The site on YozC, an uncharacterized Bacillus subtilis protein, poses a mixed chemical problem. Aromatic side chains lie among charged and polar groups on its strands and nearby helices and loops, so a binder must cover greasy surface without leaving buried polar atoms unpaired.

Target sequence: MIHKNWLEKETIKKVKCVQTNAKKYIVNRVLTPGKEYEVKNETEEFLFVVDNTNKVGGYYKEYFEEM

Starting binder, a nanobody: QLQLVESGGGLVQAGGSMRLSCAASGSITGYFMGWHRQAPGKQRELVAAIFGGSAVYDDSVKGRFTISRDNTKNTVYLQMNSLKVEDTAVYYCARLKIFSLDVDYWGQGTQVTVSS

Predicted complex (target, then binder):
């Protein structure tokens, strides 16, 4: 898989999804408010998490809060 | 149909530098653009990706590689510094869907060979 090494690496931290409608994008099909997600990588603007499809996706930080 | 054309690969000594370019024939707005590599006998892996000005790196290249893009030339770059023999691979440019990171277009690839 294209980013399988990120899927399998040690989790950096966990975050909770708090919303799915931000930054002009709705992501309610792949993230669920209230659910916790494992962060595998991070930029200033994005968290790279194992999403509801069990693959690593890159999502704006505004969808999440720190735990 | 989007075409992605890589260039800049070749042979380089360990410790050296090389810059790869990826020219896109169509819109890359609204997508991550990525560099992946495939070493002999290994799976193709994501090395770096960029959306707007936000860049992310695989741990194996962080601090050594820099991804950038020039929207006026519709081109993505990978600056590779402090090259190691284990960086030897075919490097592929890709367009990735913004959230899922699924690849919808691949380039043909450019060989990078790092000799000791």
């Amino acid at each position: 898989m294209i980013h399988k090494n990120w899927l399998e690496k040690e989790t950096i931290k966990k975050v909770k999804c708090v919303q799915t409608n931000a930054k002009k994008y709705i992501v309610n099909r792949v993230l669920t408010p209230g659910k916790e997600y494992e962060v595998k990588n991070e930029t200033e603007e994005f968290l790279f998490v194992v999403d509801n499809t069990n693959k690593v996706g890159g999502y704006y930080k505004e969808y999440f809060e720190e735990m | 149909q989007l075409q992605l054309v890589e260039s800049g690969g070749g042979l380089v000594q360990a410790g050296g530098s090389m810059r790869l370019s990826c020219a896109a024939s169509g819109s890359i707005t609204g997508y991550f653009m990525g560099w992946h590599r495939q070493a002999p006998g290994k799976q193709r892996e994501l090395v770096a990706a960029i959306f707007g000005g936000s860049a992310v790196y695989d741990d194996s290249v962080k601090g050594r590689f820099t991804i950038s893009r020039d929207n006026t030339k519709n081109t993505v770059y990978l600056q590779m510094n402090s090259l190691k023999v284990e960086d030897t691979a075919v490097y592929y440019c890709a367009r990735l869907k913004i959230f899922s990171l699924d690849v919808d277009y691949w380039g043909q690839g450019t060989q990078v060979t790092v000799s000791s």

The structures here are modeled, so read every binding effect as a prediction rather than a measurement. Numbering runs sequentially along each chain, without an antibody scheme, and residues belong to the binder unless marked as the target's. Each round modifies the reference, the best design so far, and is compared with it.

## Round 1: S100Q

What verdict does S100Q earn for binding?

Result: Favourable; predicted binding rises slightly, and this becomes the reference. In CDR3, serine only grazes target H3, V56 and G57, whereas the longer glutamine reaches target V30. That reach may explain the gain, although S54 loses its packing against target E45 and F46.

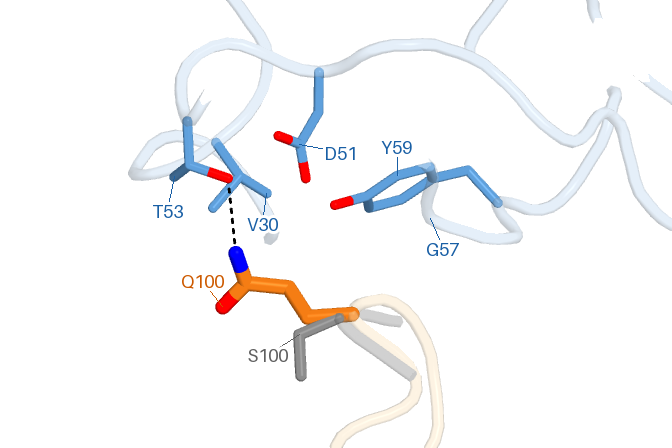
S100Q near target V30, D51 and T53, with the old side chain gray, the new one orange and target residues blue. Only one of the repeated predictions is pictured each time, with dashes for its possible hydrogen bonds; the text follows the consensus of the predictions, so the two can differ.

## Round 2: F51G and Q100T

Should the F51G, Q100T variant bind worse than the reference?

Result: Yes, it is predicted to bind far worse and is dropped. Glycine removes the CDR2 ring resting on target F46, while threonine gives up the contact with target V30. Lost packing plausibly outweighs the hydrogen bonds gained nearby, but neither replacement is tested alone.

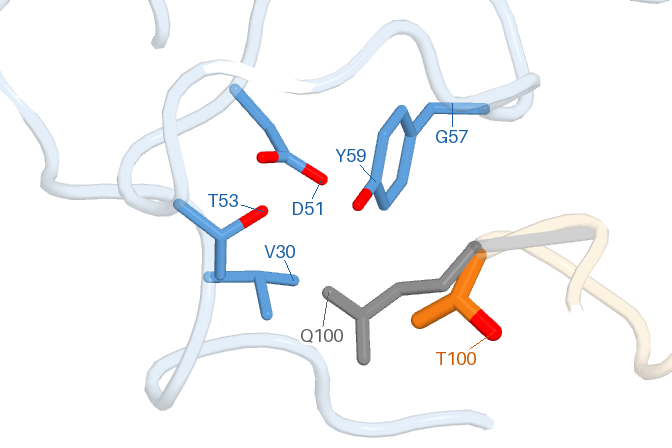
Q100T with target V30, D51 and T53.

## Round 3: F99N

True or false: F99N would outperform the reference.

Result: False; it is predicted to underperform, so F99 stays. This CDR3 phenylalanine lies against target Y25, V27, Y59 and Y60. Asparagine keeps the backbone hydrogen bond to target G58 but loses target Y25 and Y60. A small polar amide probably suits this aromatic patch less well than a phenyl ring.

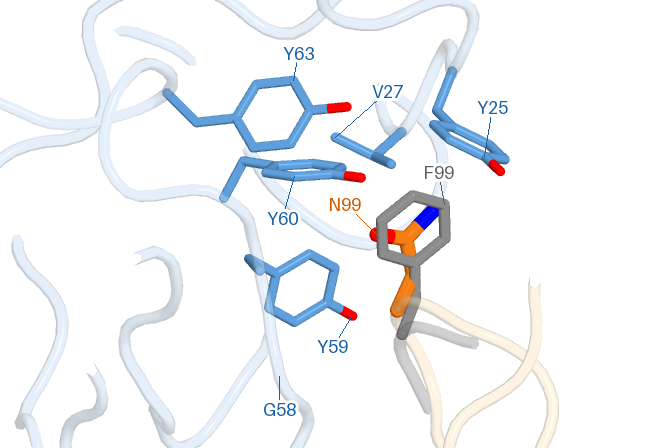
F99N among target Y25, V27, Y59 and Y60.

## Round 4: F32A and D102P

Is binding gained or reduced with F32A and D102P?

Result: Greatly reduced, by prediction, and the reference stands. In the reference, F32 in CDR1 meets target F46 and F48, and D102 in CDR3 forms a salt bridge with target K55. The variant cannot be placed reliably, so the missing ring, the missing charge and proline's backbone constraint are only candidate causes.

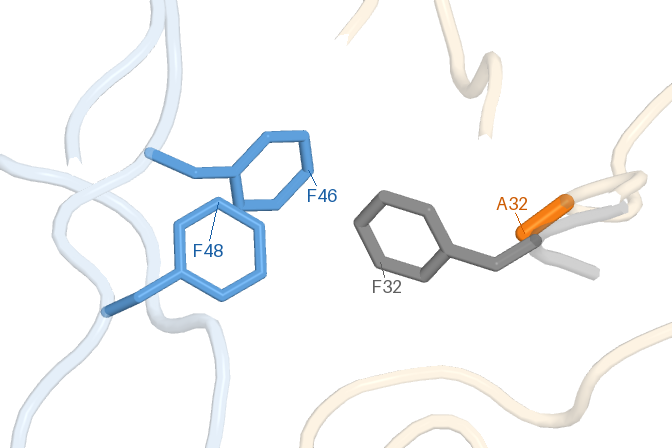
F32A beside target F46 and F48.

## Round 5: A55Y and I98F

Suppose A55Y and I98F are introduced. What happens to binding?

Result: It is expected to weaken sharply, and neither is kept. A55 in CDR2 hardly reaches target T43, while I98 in CDR3 rests on target Y25 and Y60. The larger rings may crowd the interface, but there is no dependable model of the complex to show it.

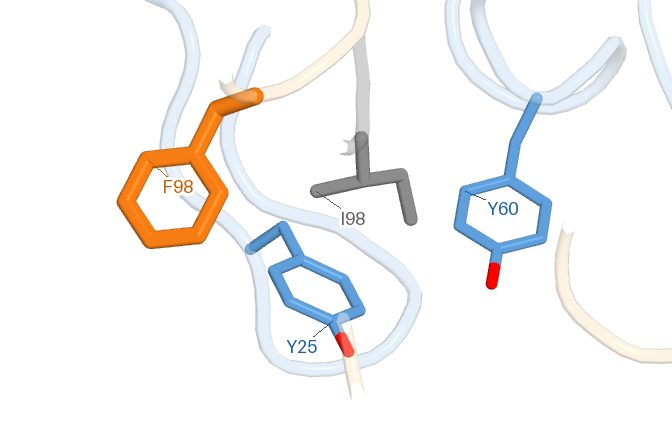
I98F beside target Y25 and Y60.

## Round 6: V56H and L96S

Is V56H with L96S deleterious to binding?

Result: Yes, it is predicted to be deleterious and is set aside. V56 in CDR2 nestles among target W6, N41, T43 and F48. Histidine keeps target W6 and hydrogen-bonds to target N41, but loses the other two, and the binder shifts. A compact nonpolar group may fit better here. L96 in CDR3 has no steady target contact, though replacing it could alter the loop's shape.

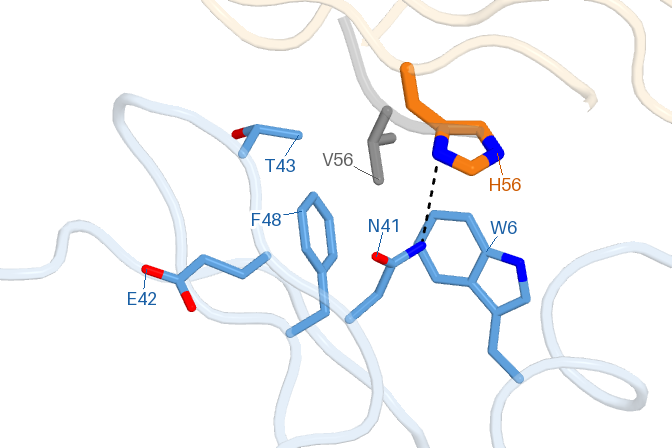
V56H among target W6, N41, T43 and F48.

## Round 7: F32W

How should F32W be judged for binding?

Result: Favourably; predicted binding goes up, and W32 enters the reference. Tryptophan meets the same target residues as phenylalanine, F46 and F48, and its broader ring probably covers them more fully. Elsewhere, S54 regains packing against target F46, and Q100 adds a hydrogen bond to target D51.

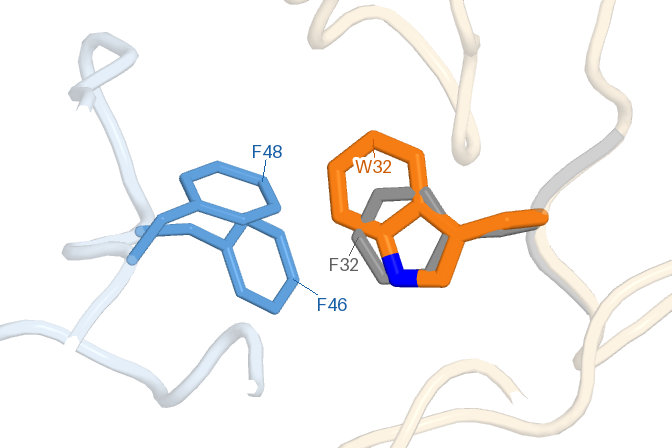
F32W beside target F46 and F48.

## Round 8: F99H and Q100D

Would F99H with Q100D bind worse than the reference?

Result: Yes, computed binding is worse, and both are discarded. Histidine retains most of F99's contacts but loses target Y60. Aspartate gives up glutamine's contact with target V30 and its hydrogen bonds to target D51 and T53, forming a backbone hydrogen bond with target H3 instead. Either the more polar ring or the added charge could be responsible.

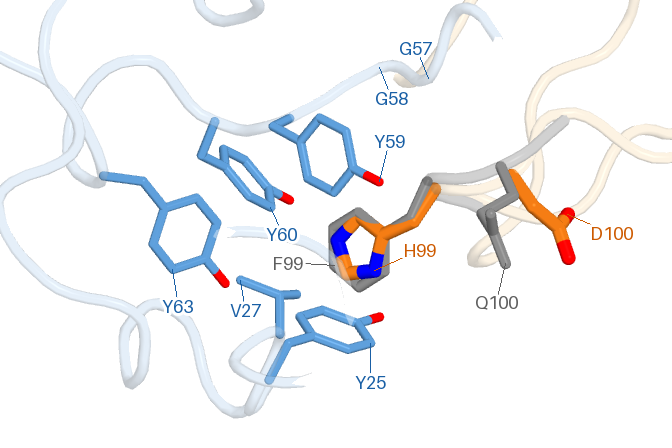
F99H and Q100D with target Y25, V27, Y59 and Y60.

## Round 9: F51M and V56F

True or false: F51M with V56F would beat the reference.

Result: False; it is predicted to fall far short, leaving the reference unchanged. Methionine removes the ring that meets target F46, and phenylalanine adds bulk where valine fits between target W6, N41, T43 and F48. Both are hydrophobic, which suggests that shape matters too, though no trustworthy binding arrangement emerges.

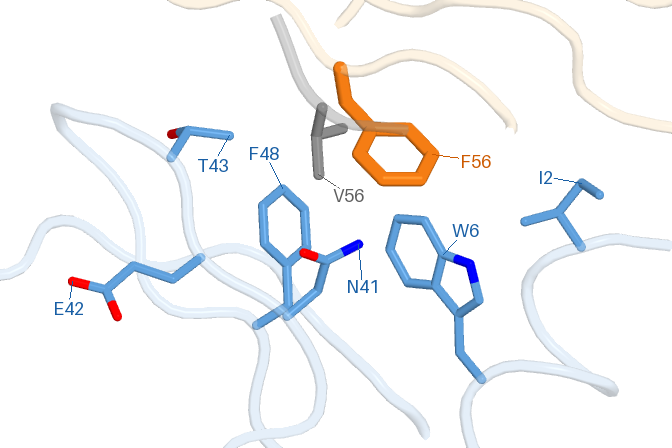
V56F among target W6, N41, T43 and F48.

## Round 10: I98G and Q100S

Do I98G and Q100S raise or reduce binding?

Result: They raise predicted binding, and both are carried forward. Locally, contacts disappear: glycine leaves target Y25 and Y60, and the restored serine gives up target V30, D51 and T53. However, F51 now reaches target Y25, and W32 presses against target G58 and hydrogen-bonds to its backbone. A trimmer CDR3 may let these rings settle closer, though the credit belongs to the pair.

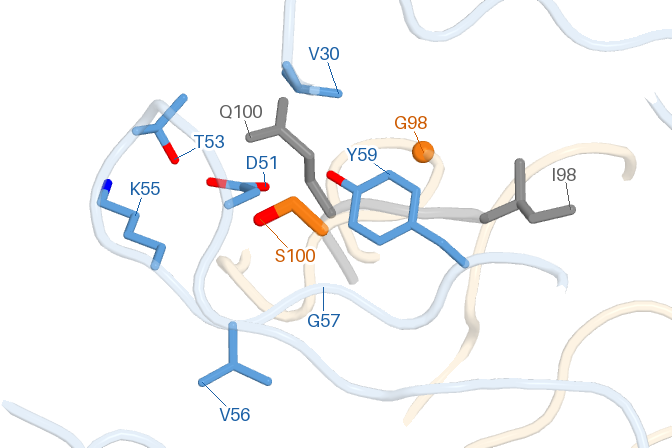
I98G and Q100S with target V30, D51, T53 and K55.

## Round 11: F51G and V103A

If F51G and V103A enter the binder, what becomes of binding?

Result: It is predicted to weaken greatly, so the reference holds. F51 by now spans target Y25, F46 and Y60, whereas V103 in CDR3 only brushes target H3. The variant finds no convincing position on the target. Losing the ring is the likelier cause, consistent with round 2, but it is not isolated.

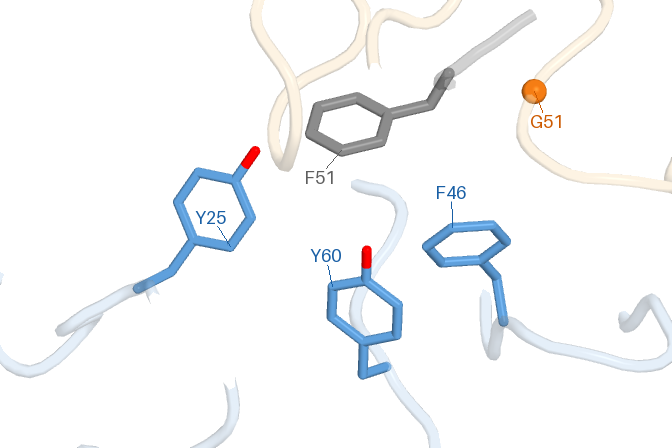
F51G with target Y25, F46 and Y60.

## Round 12: G30Y and L101G

Are G30Y and L101G together harmful to binding?

Result: Yes, severely so in the prediction, and neither is retained. L101 in CDR3 lies against target W6, F48 and V56, pairing backbones with the last. G30 in CDR1 just skims target Y25. Glycine at 101 may leave a hydrophobic gap and tyrosine at 30 may crowd, but the modeled complex is too uncertain to tell.

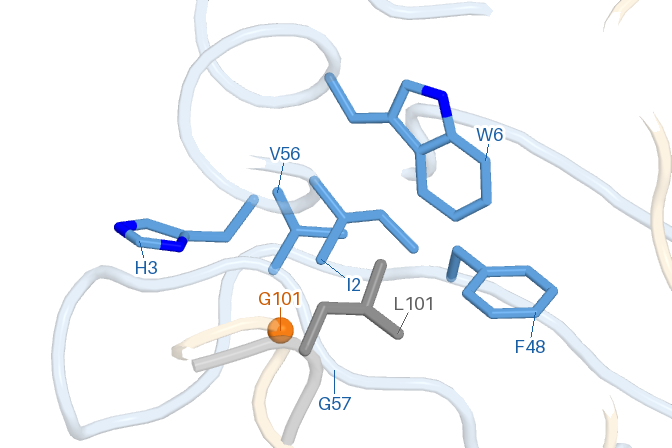
L101G among target W6, F48 and V56.

## Round 13: F99L

What is the verdict on F99L for binding?

Result: Unfavourable; predicted binding drops steeply, and F99 remains. Leucine keeps target Y25, Y59 and Y60 and the backbone bond to target G58, exchanging target V27 for Y63. These contacts do not explain so large a loss. Together with rounds 3 and 8, the result suggests a preference for a flat, nonpolar ring.

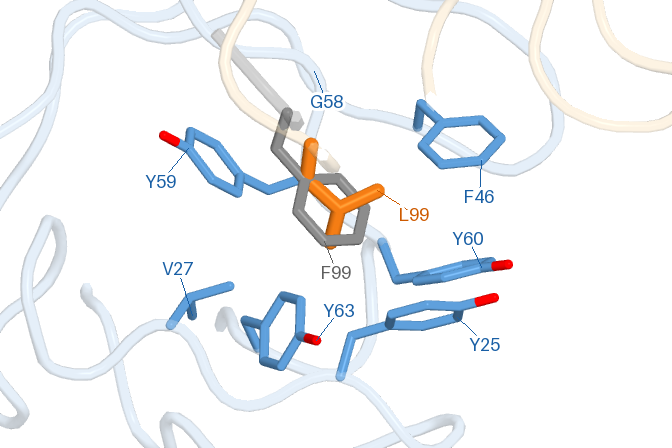
F99L among target Y25, V27, Y59, Y60 and Y63.

## Round 14: A55K and V56E

Should A55K with V56E bind less well than the reference?

Result: Yes, far less well by prediction, and the pair is rejected. Lysine finds no steady partner on the target. Glutamate touches and hydrogen-bonds to target T43 but loses valine's contacts with target W6 and F48. As in round 6, a new hydrogen bond seems a poor trade for nonpolar packing.

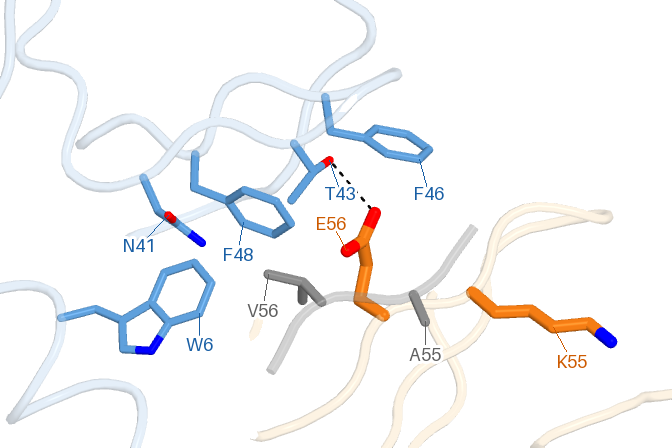
A55K and V56E with target W6, T43 and F48.

## Round 15: Y57F and V103T

True or false: Y57F with V103T would outperform the reference.

Result: True, by a slight predicted margin, and it becomes the reference. Position 57 in CDR2 loses a hydroxyl and stays at the fringe, grazing target N41 and now target W6. Position 103 gains a hydroxyl and loses its faint touch on target H3. The contacts offer no clear explanation.

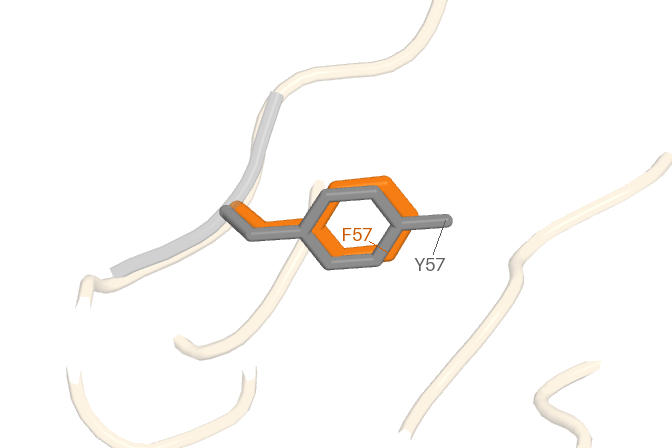
Y57F, with no target residue close enough to be drawn.

## Round 16: F57Y

Is binding gained or reduced with F57Y?

Result: Neither; predicted binding is about the same, and F57 stays. The restored tyrosine has no steady target contact, while W106 picks up target I2 and L46 gains a backbone hydrogen bond with target H3. The hydroxyl appears to matter little.

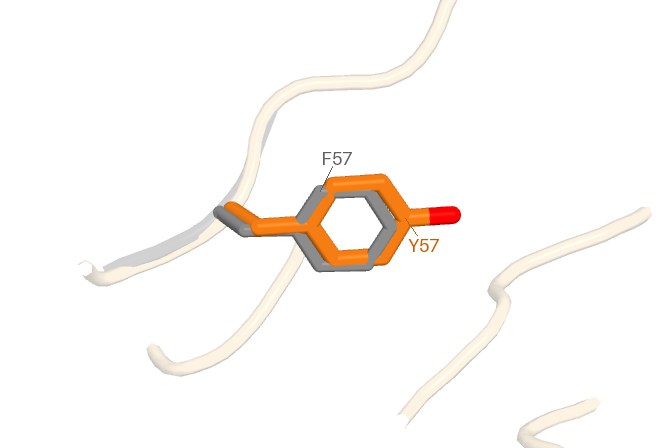
F57Y, with no target residue near enough to show.

## Round 17: T103V

Suppose T103V is introduced. How does binding respond?

Result: Little change is predicted, and T103 stays. Valine reaches target I2, whereas threonine has no steady partner, yet this brings no evident benefit. Since either replacement from round 15 can be undone with little effect, neither clearly accounts for that small gain.

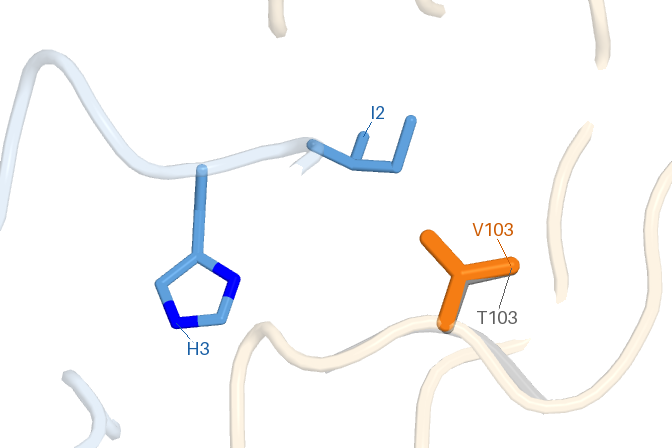
T103V beside target I2 and H3.

## What does this target want from a binder?

The best design overall comes from round 15 and is predicted to bind far better than the start, with a confidently modeled interface. It carries F32W, Y57F, I98G and V103T, with position 100 back at serine.

Final sequence: QLQLVESGGGLVQAGGSMRLSCAASGSITGYWMGWHRQAPGKQRELVAAIFGGSAVFDDSVKGRFTISRDNTKNTVYLQMNSLKVEDTAVYYCARLKGFSLDTDYWGQGTQVTVSS

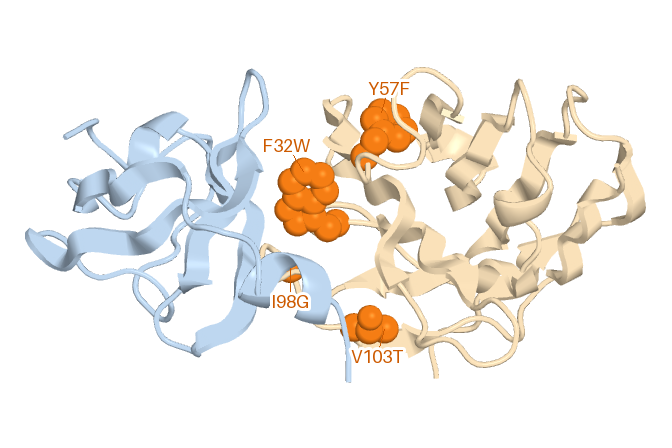
The whole final complex, with the target pale blue, the binder pale orange and side chains that differ from the start as orange spheres.

The predictions favor aromatic rings against the target's aromatic surface: tryptophan at 32 over target F46 and F48, phenylalanine at 51 against target Y25, F46 and Y60, and phenylalanine at 99 among target Y25, V27, Y59 and Y60. Aliphatic V56 and L101 cover target W6 and F48. Single replacements support the choices at 32 and 99, while the evidence for 51, 56 and 101 comes from pairs.

Polar contacts frame this core. F99 and L101 pair backbones with target G58 and V56, W32 and S54 hydrogen-bond to target G58 and E45 respectively, and D102 forms a salt bridge with target K55. Small residues at 98 and 100 are favored together, and positions 57 and 103 tolerate the conservative swaps tried.

The predictions argue against stripping the core side chains, trading the ring at 99 for an aliphatic or polar group, and placing bulk or charge at binder position 56.